# A minibinder for ribosomal protein mL53

The target was large ribosomal subunit protein mL53 from Neoptera.

Target sequence: MSVPFQGVLKRSGGITAAIAKQLRTLTLKPVNKVSIKFDPFHHKIEQTRYFMHYITAPKVQKTNLACKFKTEVICDRSDPIVTFKLANGDEVIFKSANLSVLEMFKLYNKHITVLAPKETETAPPIVTKSVKKTTGTKSQPKKK

Starting binder: GLEIYFVFHIKKGNSLIVFFKYDKDWISDSDIEDIKKEAKKYFIKNYGVKSVDVIFRPLDDDE

Co-folded model of the target and the binder:
């Protein structure tokens, strides 16, 4: 077996951590449906399989339990496609044969996760004026 | 082979945003402008949208 494995970037450990970083911020809240169409024997299927593995993980699915997941297995050697139907009516399509799994998650966070509504806990001190919870002493602790 | 890869797009009603990955060592800025013009014509015609924004990025170093 080829010992100098990772003959590409020589640093596979960094990729796994980078993916985990992206998944930490990833949310399906803007998404109504995720569709993945793929041929398991496609010569560039590996990154799509990794994407499917991570995006279907329970921690990711918990961000939006109403989001539907659909997979379609094809056998005509067509390139894989990942489609996101967003709640705002937009549609985002990844040509996953031309993307790495890390690139797909980066693009997801850049273009889809930013659409998540701000009513999440990402804005804790703004939601209720009576609560201040900025770090340290920002000061206006209204304990009402 | 190819220096330019169609990697993803976003459809927003009558508008389309299209992203291409490219090899920066092979493509000049003037080439990018020409390719954008052709891509815009292609996507307007074939996707039936009113406008197309074409974005070229050298994707991150995982390539």

All structures and binding effects described here were predicted by computation, and none was measured.

## The binder's first strand

The first mutant combined Y5G and K11H. Binder Y5 had only grazed target N98, while binder K11 had shared a backbone hydrogen bond with target E91. Together the swaps decreased the predicted affinity, so the starting binder remained the working design. The mutant could not be placed reliably on the target. Glycine often loosens a strand, but either swap could have been responsible.

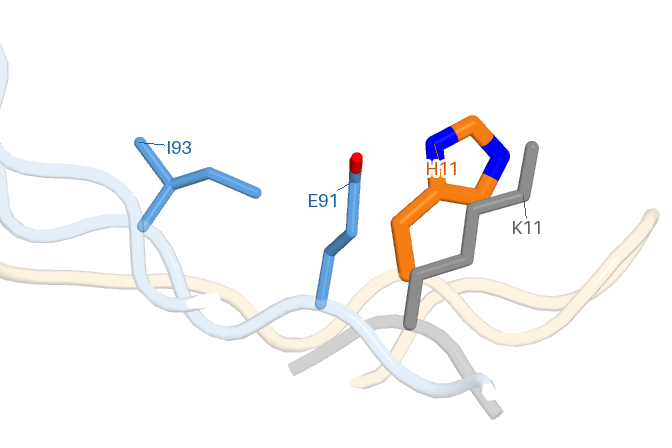
Binder K11H near target E91 and I93, with the old side chain in gray, the new one in orange and target residues in blue. Only one of the repeated predictions is pictured each time, with dashes for its possible hydrogen bonds; the description keeps to bonds found in a majority of the models.

Next came H9M. Binder H9 had rested against target I93, and their backbones were hydrogen-bonded. Honestly, this mutant looked like an improvement in the prediction, and it became the working design. M9 made the same contacts, so they did not explain the gain, though a flexible, nonpolar side chain may have suited the isoleucine better than histidine did.

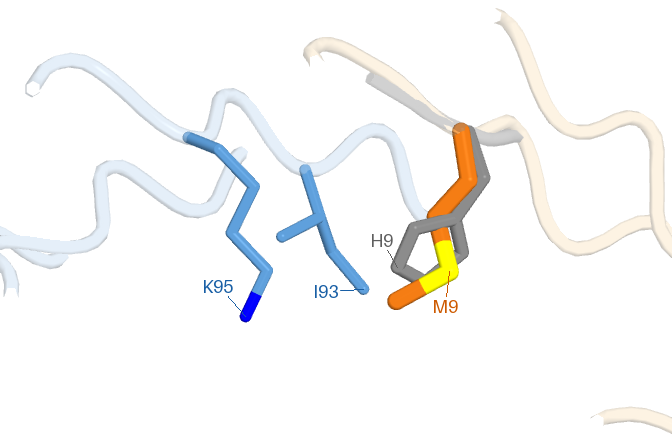
Binder H9M with target I93 and K95.

K12R changed a binder lysine that lay against target D90 and formed a salt bridge with it. For this binder, the swap was predicted to be binding-neutral, and it was not kept. Arginine preserved both interactions, suggesting that either positive side chain could serve the aspartate.

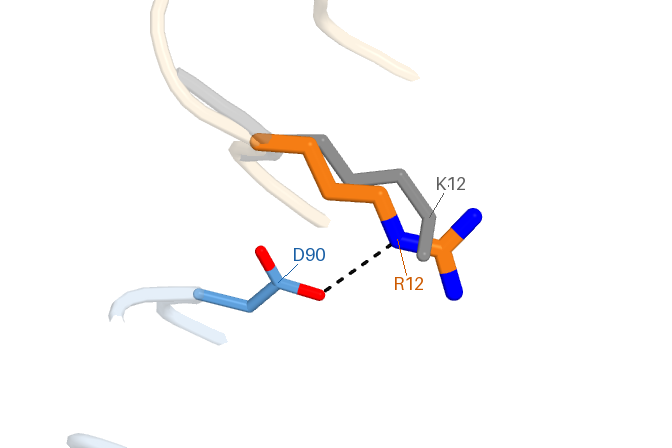
Binder K12R with target D90.

M9E was paired with I10V. Binder M9 had lain along target I93, and binder I10 had touched target V92 and H111. The pair did not appreciably alter modelled binding, so the working design stood. E9 kept the I93 contacts and added a salt bridge to target K95, and binder K11 now leaned on I93. The shorter V10 still reached V92 but lost H111, so gains and losses may have cancelled.

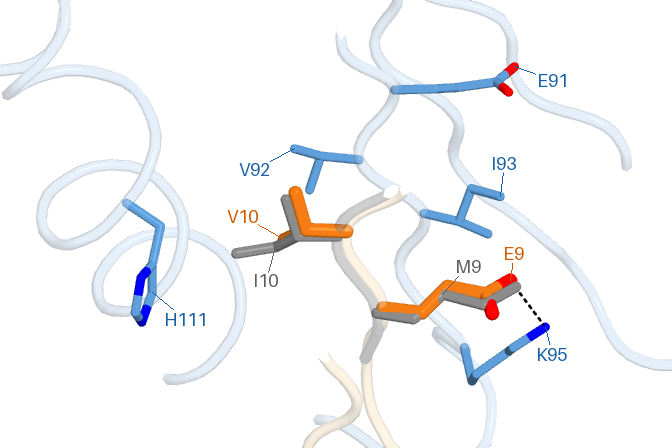
Binder M9E and I10V among target E91, V92, I93, K95 and H111.

K12I returned to the binder lysine that paired with target D90. Introduced into the binder, it gave a lower predicted affinity and was dropped. Isoleucine still touched D90 but could not form the salt bridge. Set beside the arginine result, this suggested that the aspartate needed a charged or polar partner, and that contact alone was insufficient.

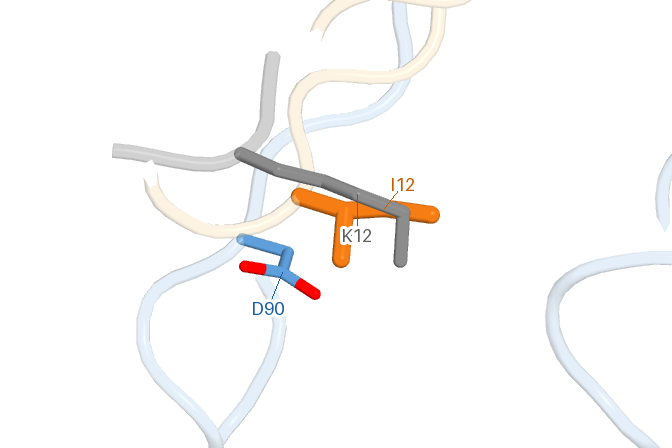
Binder K12I with target D90.

## Around target L107 and H111

F8Y came with K12H. Binder F8 had nestled among target V92, F94, L107 and H111, and K12 had held the salt bridge to target D90. The two swaps left the computed affinity about the same, and neither was kept. Y8 gave up V92 but gained a hydrogen bond to H111, while H12 exchanged the salt bridge for a hydrogen bond to D90. That polar contact may have been an adequate substitute, or the tyrosine may have masked a loss.

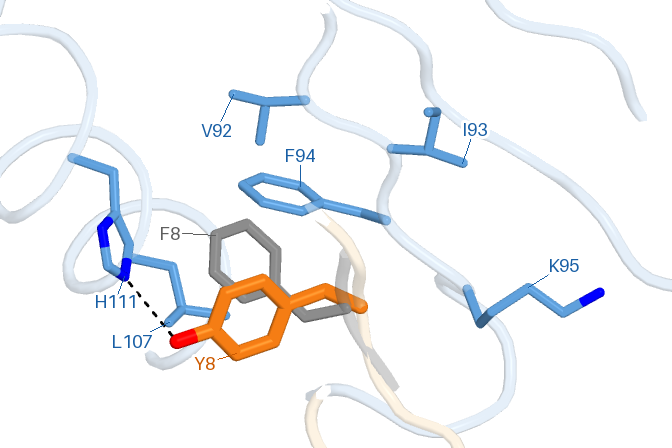
Binder F8Y with target V92, F94, L107 and H111.

F8Y was then combined with V7W. Beside the F8 ring, binder V7 had touched target N98 and L99 and made a backbone hydrogen bond to target K95. In the prediction this mutant looked like a wash, and the working design was unchanged. W7 kept the backbone bond and L99 but traded N98 for L107, and Y8 again bonded to H111. Binder Y5 also lost its hold on N98, so the extra bulk seemed to redistribute contacts without net benefit.

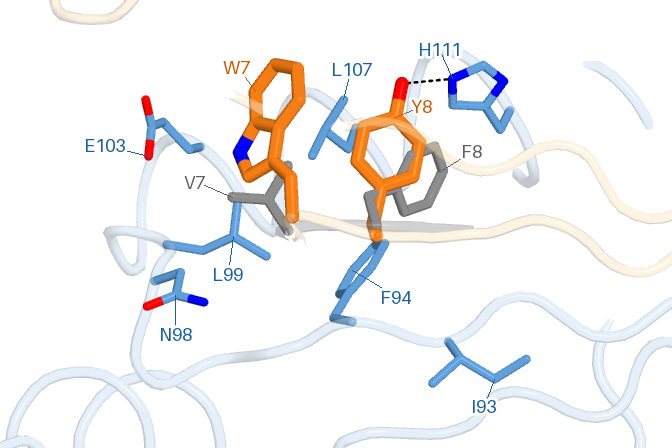
Binder F8Y and V7W near target F94, N98, L99, L107 and H111.

Y5I and F19Y altered the binder's first and second strands, where Y5 had rested on target N98 and F19 on target H111. The combination was predicted to be binding-neutral and was set aside. I5 maintained the N98 contact, Y19 only brushed H111, and binder L59 picked up target L107. An aromatic ring was apparently not essential at position 5.

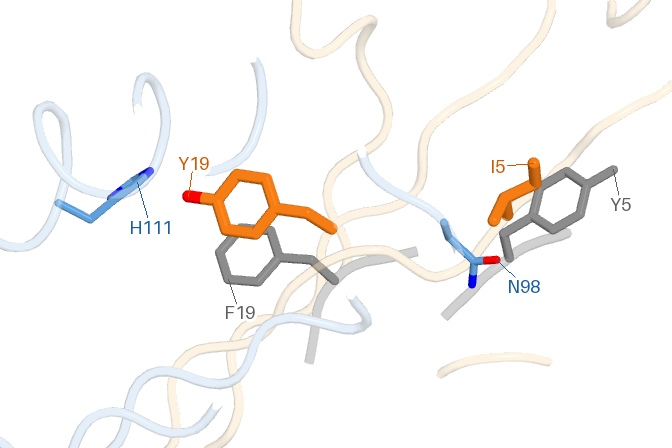
Binder Y5I and F19Y with target N98 and H111.

The next mutant joined F8Y to E63L. Binder F8 had occupied the patch around target F94, L107 and H111, whereas E63, the binder's last residue, had made no lasting contact. These swaps boosted predicted binding, and both entered the working design. Y8 formed its hydrogen bond to H111, while L63 settled against target L107 and hydrogen-bonded through its backbone to target K110. Leucine plausibly gave the tail a hydrophobic anchor on the target's helix. Earlier mutants containing F8Y had shown no gain, which hinted at a role for L63, but neither swap was tested alone.

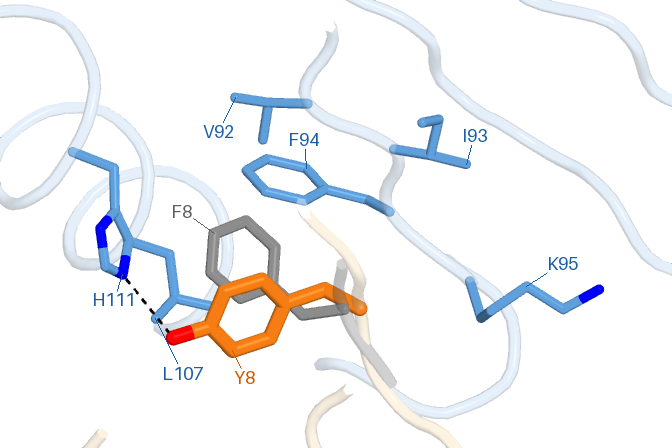
Binder F8Y against target V92, F94, L107 and H111.

I10Y was combined with K11P. Binder I10 had contacted target V92 and H111, and the K11 backbone had bonded to target E91. The resulting affinity was predicted to be severely compromised, and both swaps were discarded. No dependable bound structure emerged. Proline lacks the amide hydrogen used in strand pairing, and tyrosine may have crowded the space at position 10, but their effects could not be separated.

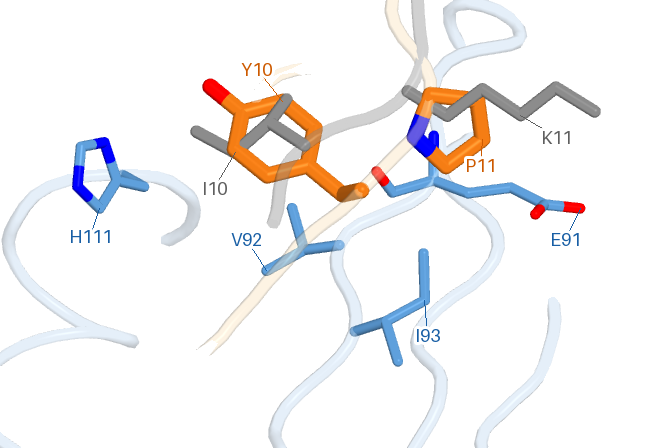
Binder I10Y and K11P, laid onto the earlier design's pose, near target E91, V92, I93 and H111.

Y8E came with K11I. Binder Y8 had lain against target F94, L107 and H111, hydrogen-bonding to the last, and K11 had paired with the backbone of target E91. This change sharply decreased the predicted affinity and was rejected. Again, the binder's placement was uncertain. Putting a charge where a ring had covered hydrophobic residues was a likely cost, although K11I may also have contributed.

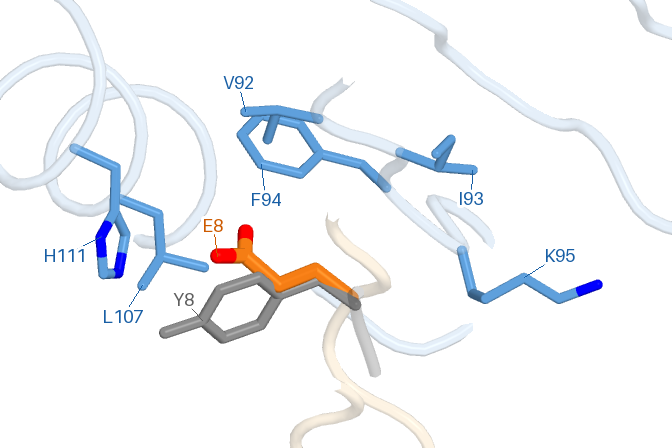
Binder Y8E, laid onto the earlier design's pose, with target V92, F94, L107 and H111.

## The binder's tail and the edges of the interface

M9A and L63F changed two nonpolar binder residues. M9 had rested on target I93, while L63 had touched target L107 and bonded to K110. Computationally, the mutant came out about even, and it was not adopted. A9 retained the backbone bond to I93 but lost the side-chain contact. F63 lay across target E103 and L107 without the K110 bond, and its broader contact may have offset those losses.

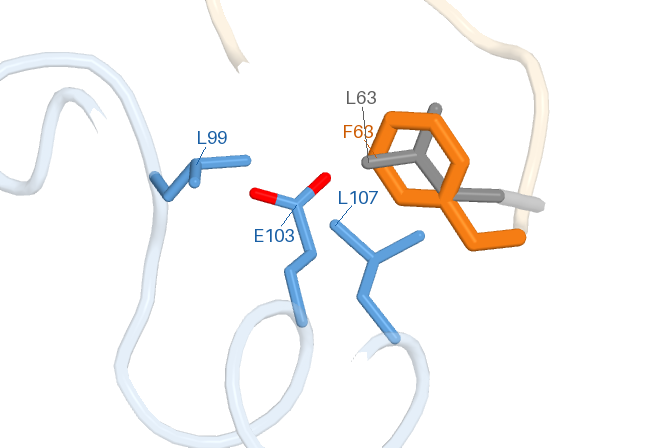
Binder L63F near target L99, E103 and L107.

F6P was paired with K21R. Binder F6 had leaned on target K95 and hydrogen-bonded through its backbone to target N98, and binder K21 had formed a salt bridge with target E103. For this binder, the pair was predicted to help binding, and both swaps joined the working design. P6 kept the N98 bond but lost the K95 contact in this model, and R21 kept the salt bridge. No new contact accounted for the gain. Proline may have stiffened the backbone, or arginine may have met E103 more favorably.

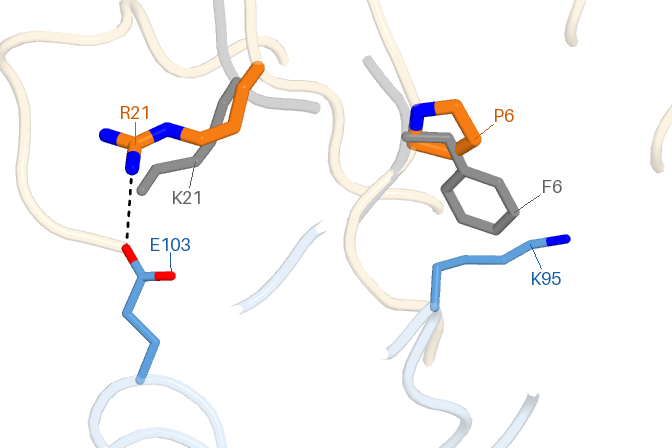
Binder F6P and K21R with target K95 and E103.

D25N came with L63Q. Binder D25 sat in a loop without sustained target contact, while L63 now touched target E103 and L107 and bonded to K110. The swaps reduced modelled binding and were dropped. N25 stayed disengaged and Q63 lost its grip on the target, although binder R21 gained a hydrogen bond to the backbone of target N98. The likeliest explanation was that polar glutamine could not anchor the tail as leucine had.

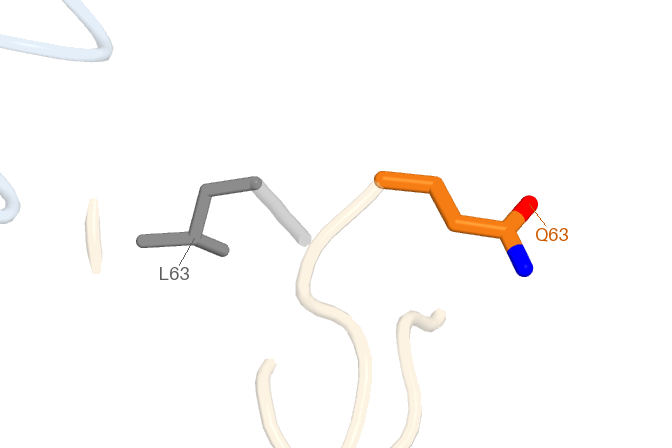
Binder L63Q, with the old binder laid onto the new pose and no target residue near enough to draw.

P6S was combined with L63F. Binder P6 had bonded to target N98 through its backbone, and L63 had held target E103, L107 and K110. The affinity was predicted to be compromised, so the working design stood. S6 kept the N98 bond and both touched and hydrogen-bonded to target K95. F63 spread over target L99, E103 and L107 but lacked the K110 bond. Since L63F had been tolerated alongside M9A, losing proline's rigidity was a possible cause, though not an isolated one.

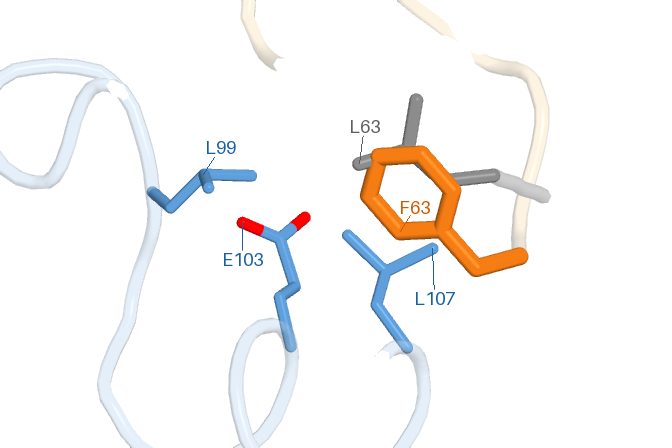
Binder L63F against target L99, E103 and L107.

Y5N was paired with S30R. Binder Y5 had rested on target N98, while S30, in the binder's helix, had no regular target contact. The swaps lowered the expected affinity and were not kept. N5 only skimmed N98, and R30 made no stable contact. Given the earlier tolerance of isoleucine, position 5 may have needed nonpolar bulk, though an indirect effect of R30 remained possible.

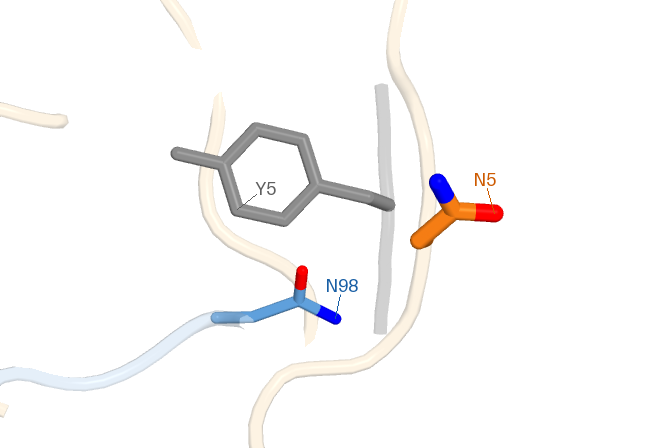
Binder Y5N with target N98.

I32L and L59K changed the binder's helix and tail, at residues that had no persistent target contact in the working design. In the prediction this mutant looked like an improvement, and both swaps were kept. Neither new side chain engaged the target, and binder L63 lost its contact with target E103, so the contacts did not explain the result. Leucine generally favors helices more than isoleucine does, and lysine suits exposed loops, so the benefit may have arisen within the binder.

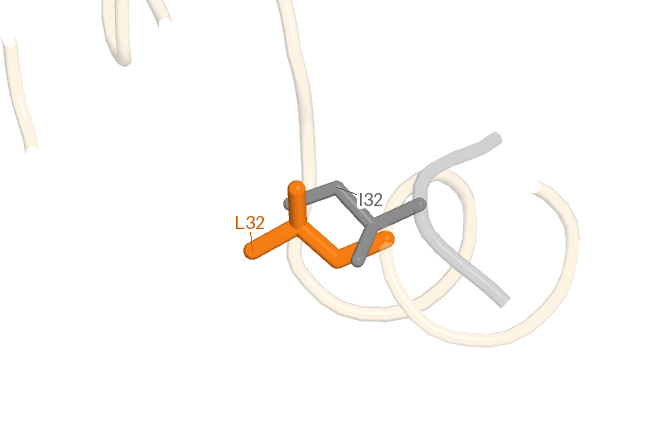
Binder I32L, with no target residue near enough to draw.

## The whole interface

That last mutant was the best design overall, carrying F6P, F8Y, H9M, K21R, I32L, L59K and E63L. It was predicted to bind far better than the starting binder, and its interface was modelled with confidence.

Final binder: GLEIYPVYMIKKGNSLIVFFRYDKDWISDSDLEDIKKEAKKYFIKNYGVKSVDVIFRPKDDDL

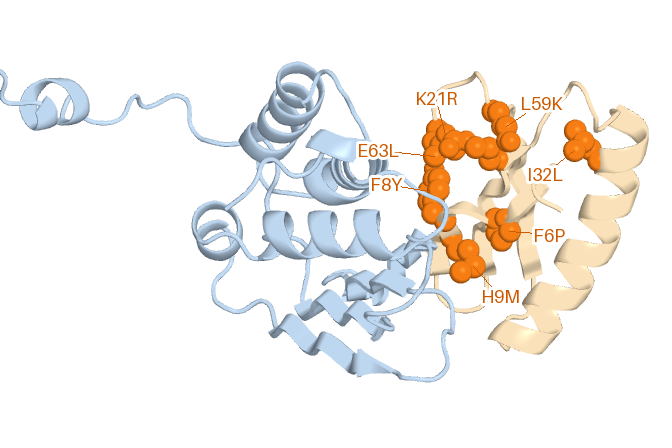
The final complex, with the target in pale blue, the binder in pale orange and side chains that differ from the start as orange spheres.

The predictions favored a binder strand paired with the target's strand, with backbone hydrogen bonds from binder positions 7, 9 and 11 to target K95, I93 and E91. Along it, they favored an aromatic ring at position 8 against target F94, L107 and H111, methionine over histidine at 9, and a branched nonpolar residue at 10. Target D90 was best served by a positive or hydrogen-bonding side chain at binder position 12.

Around that strand, the favored design placed a bulky residue at binder position 5 and proline at 6 beside target N98, arginine at 21 opposite target E103, and leucine at 63 on target L107.

The predictions argued against a nonpolar residue at binder position 12. Less certainly, because these swaps came in pairs, they disfavored glycine or asparagine at 5, serine at 6, a negative charge at 8, tyrosine at 10 and a polar residue at 63. Every mutant that replaced binder K11 lost its reliable pose, so that lysine was the safer choice, even though it was never changed alone.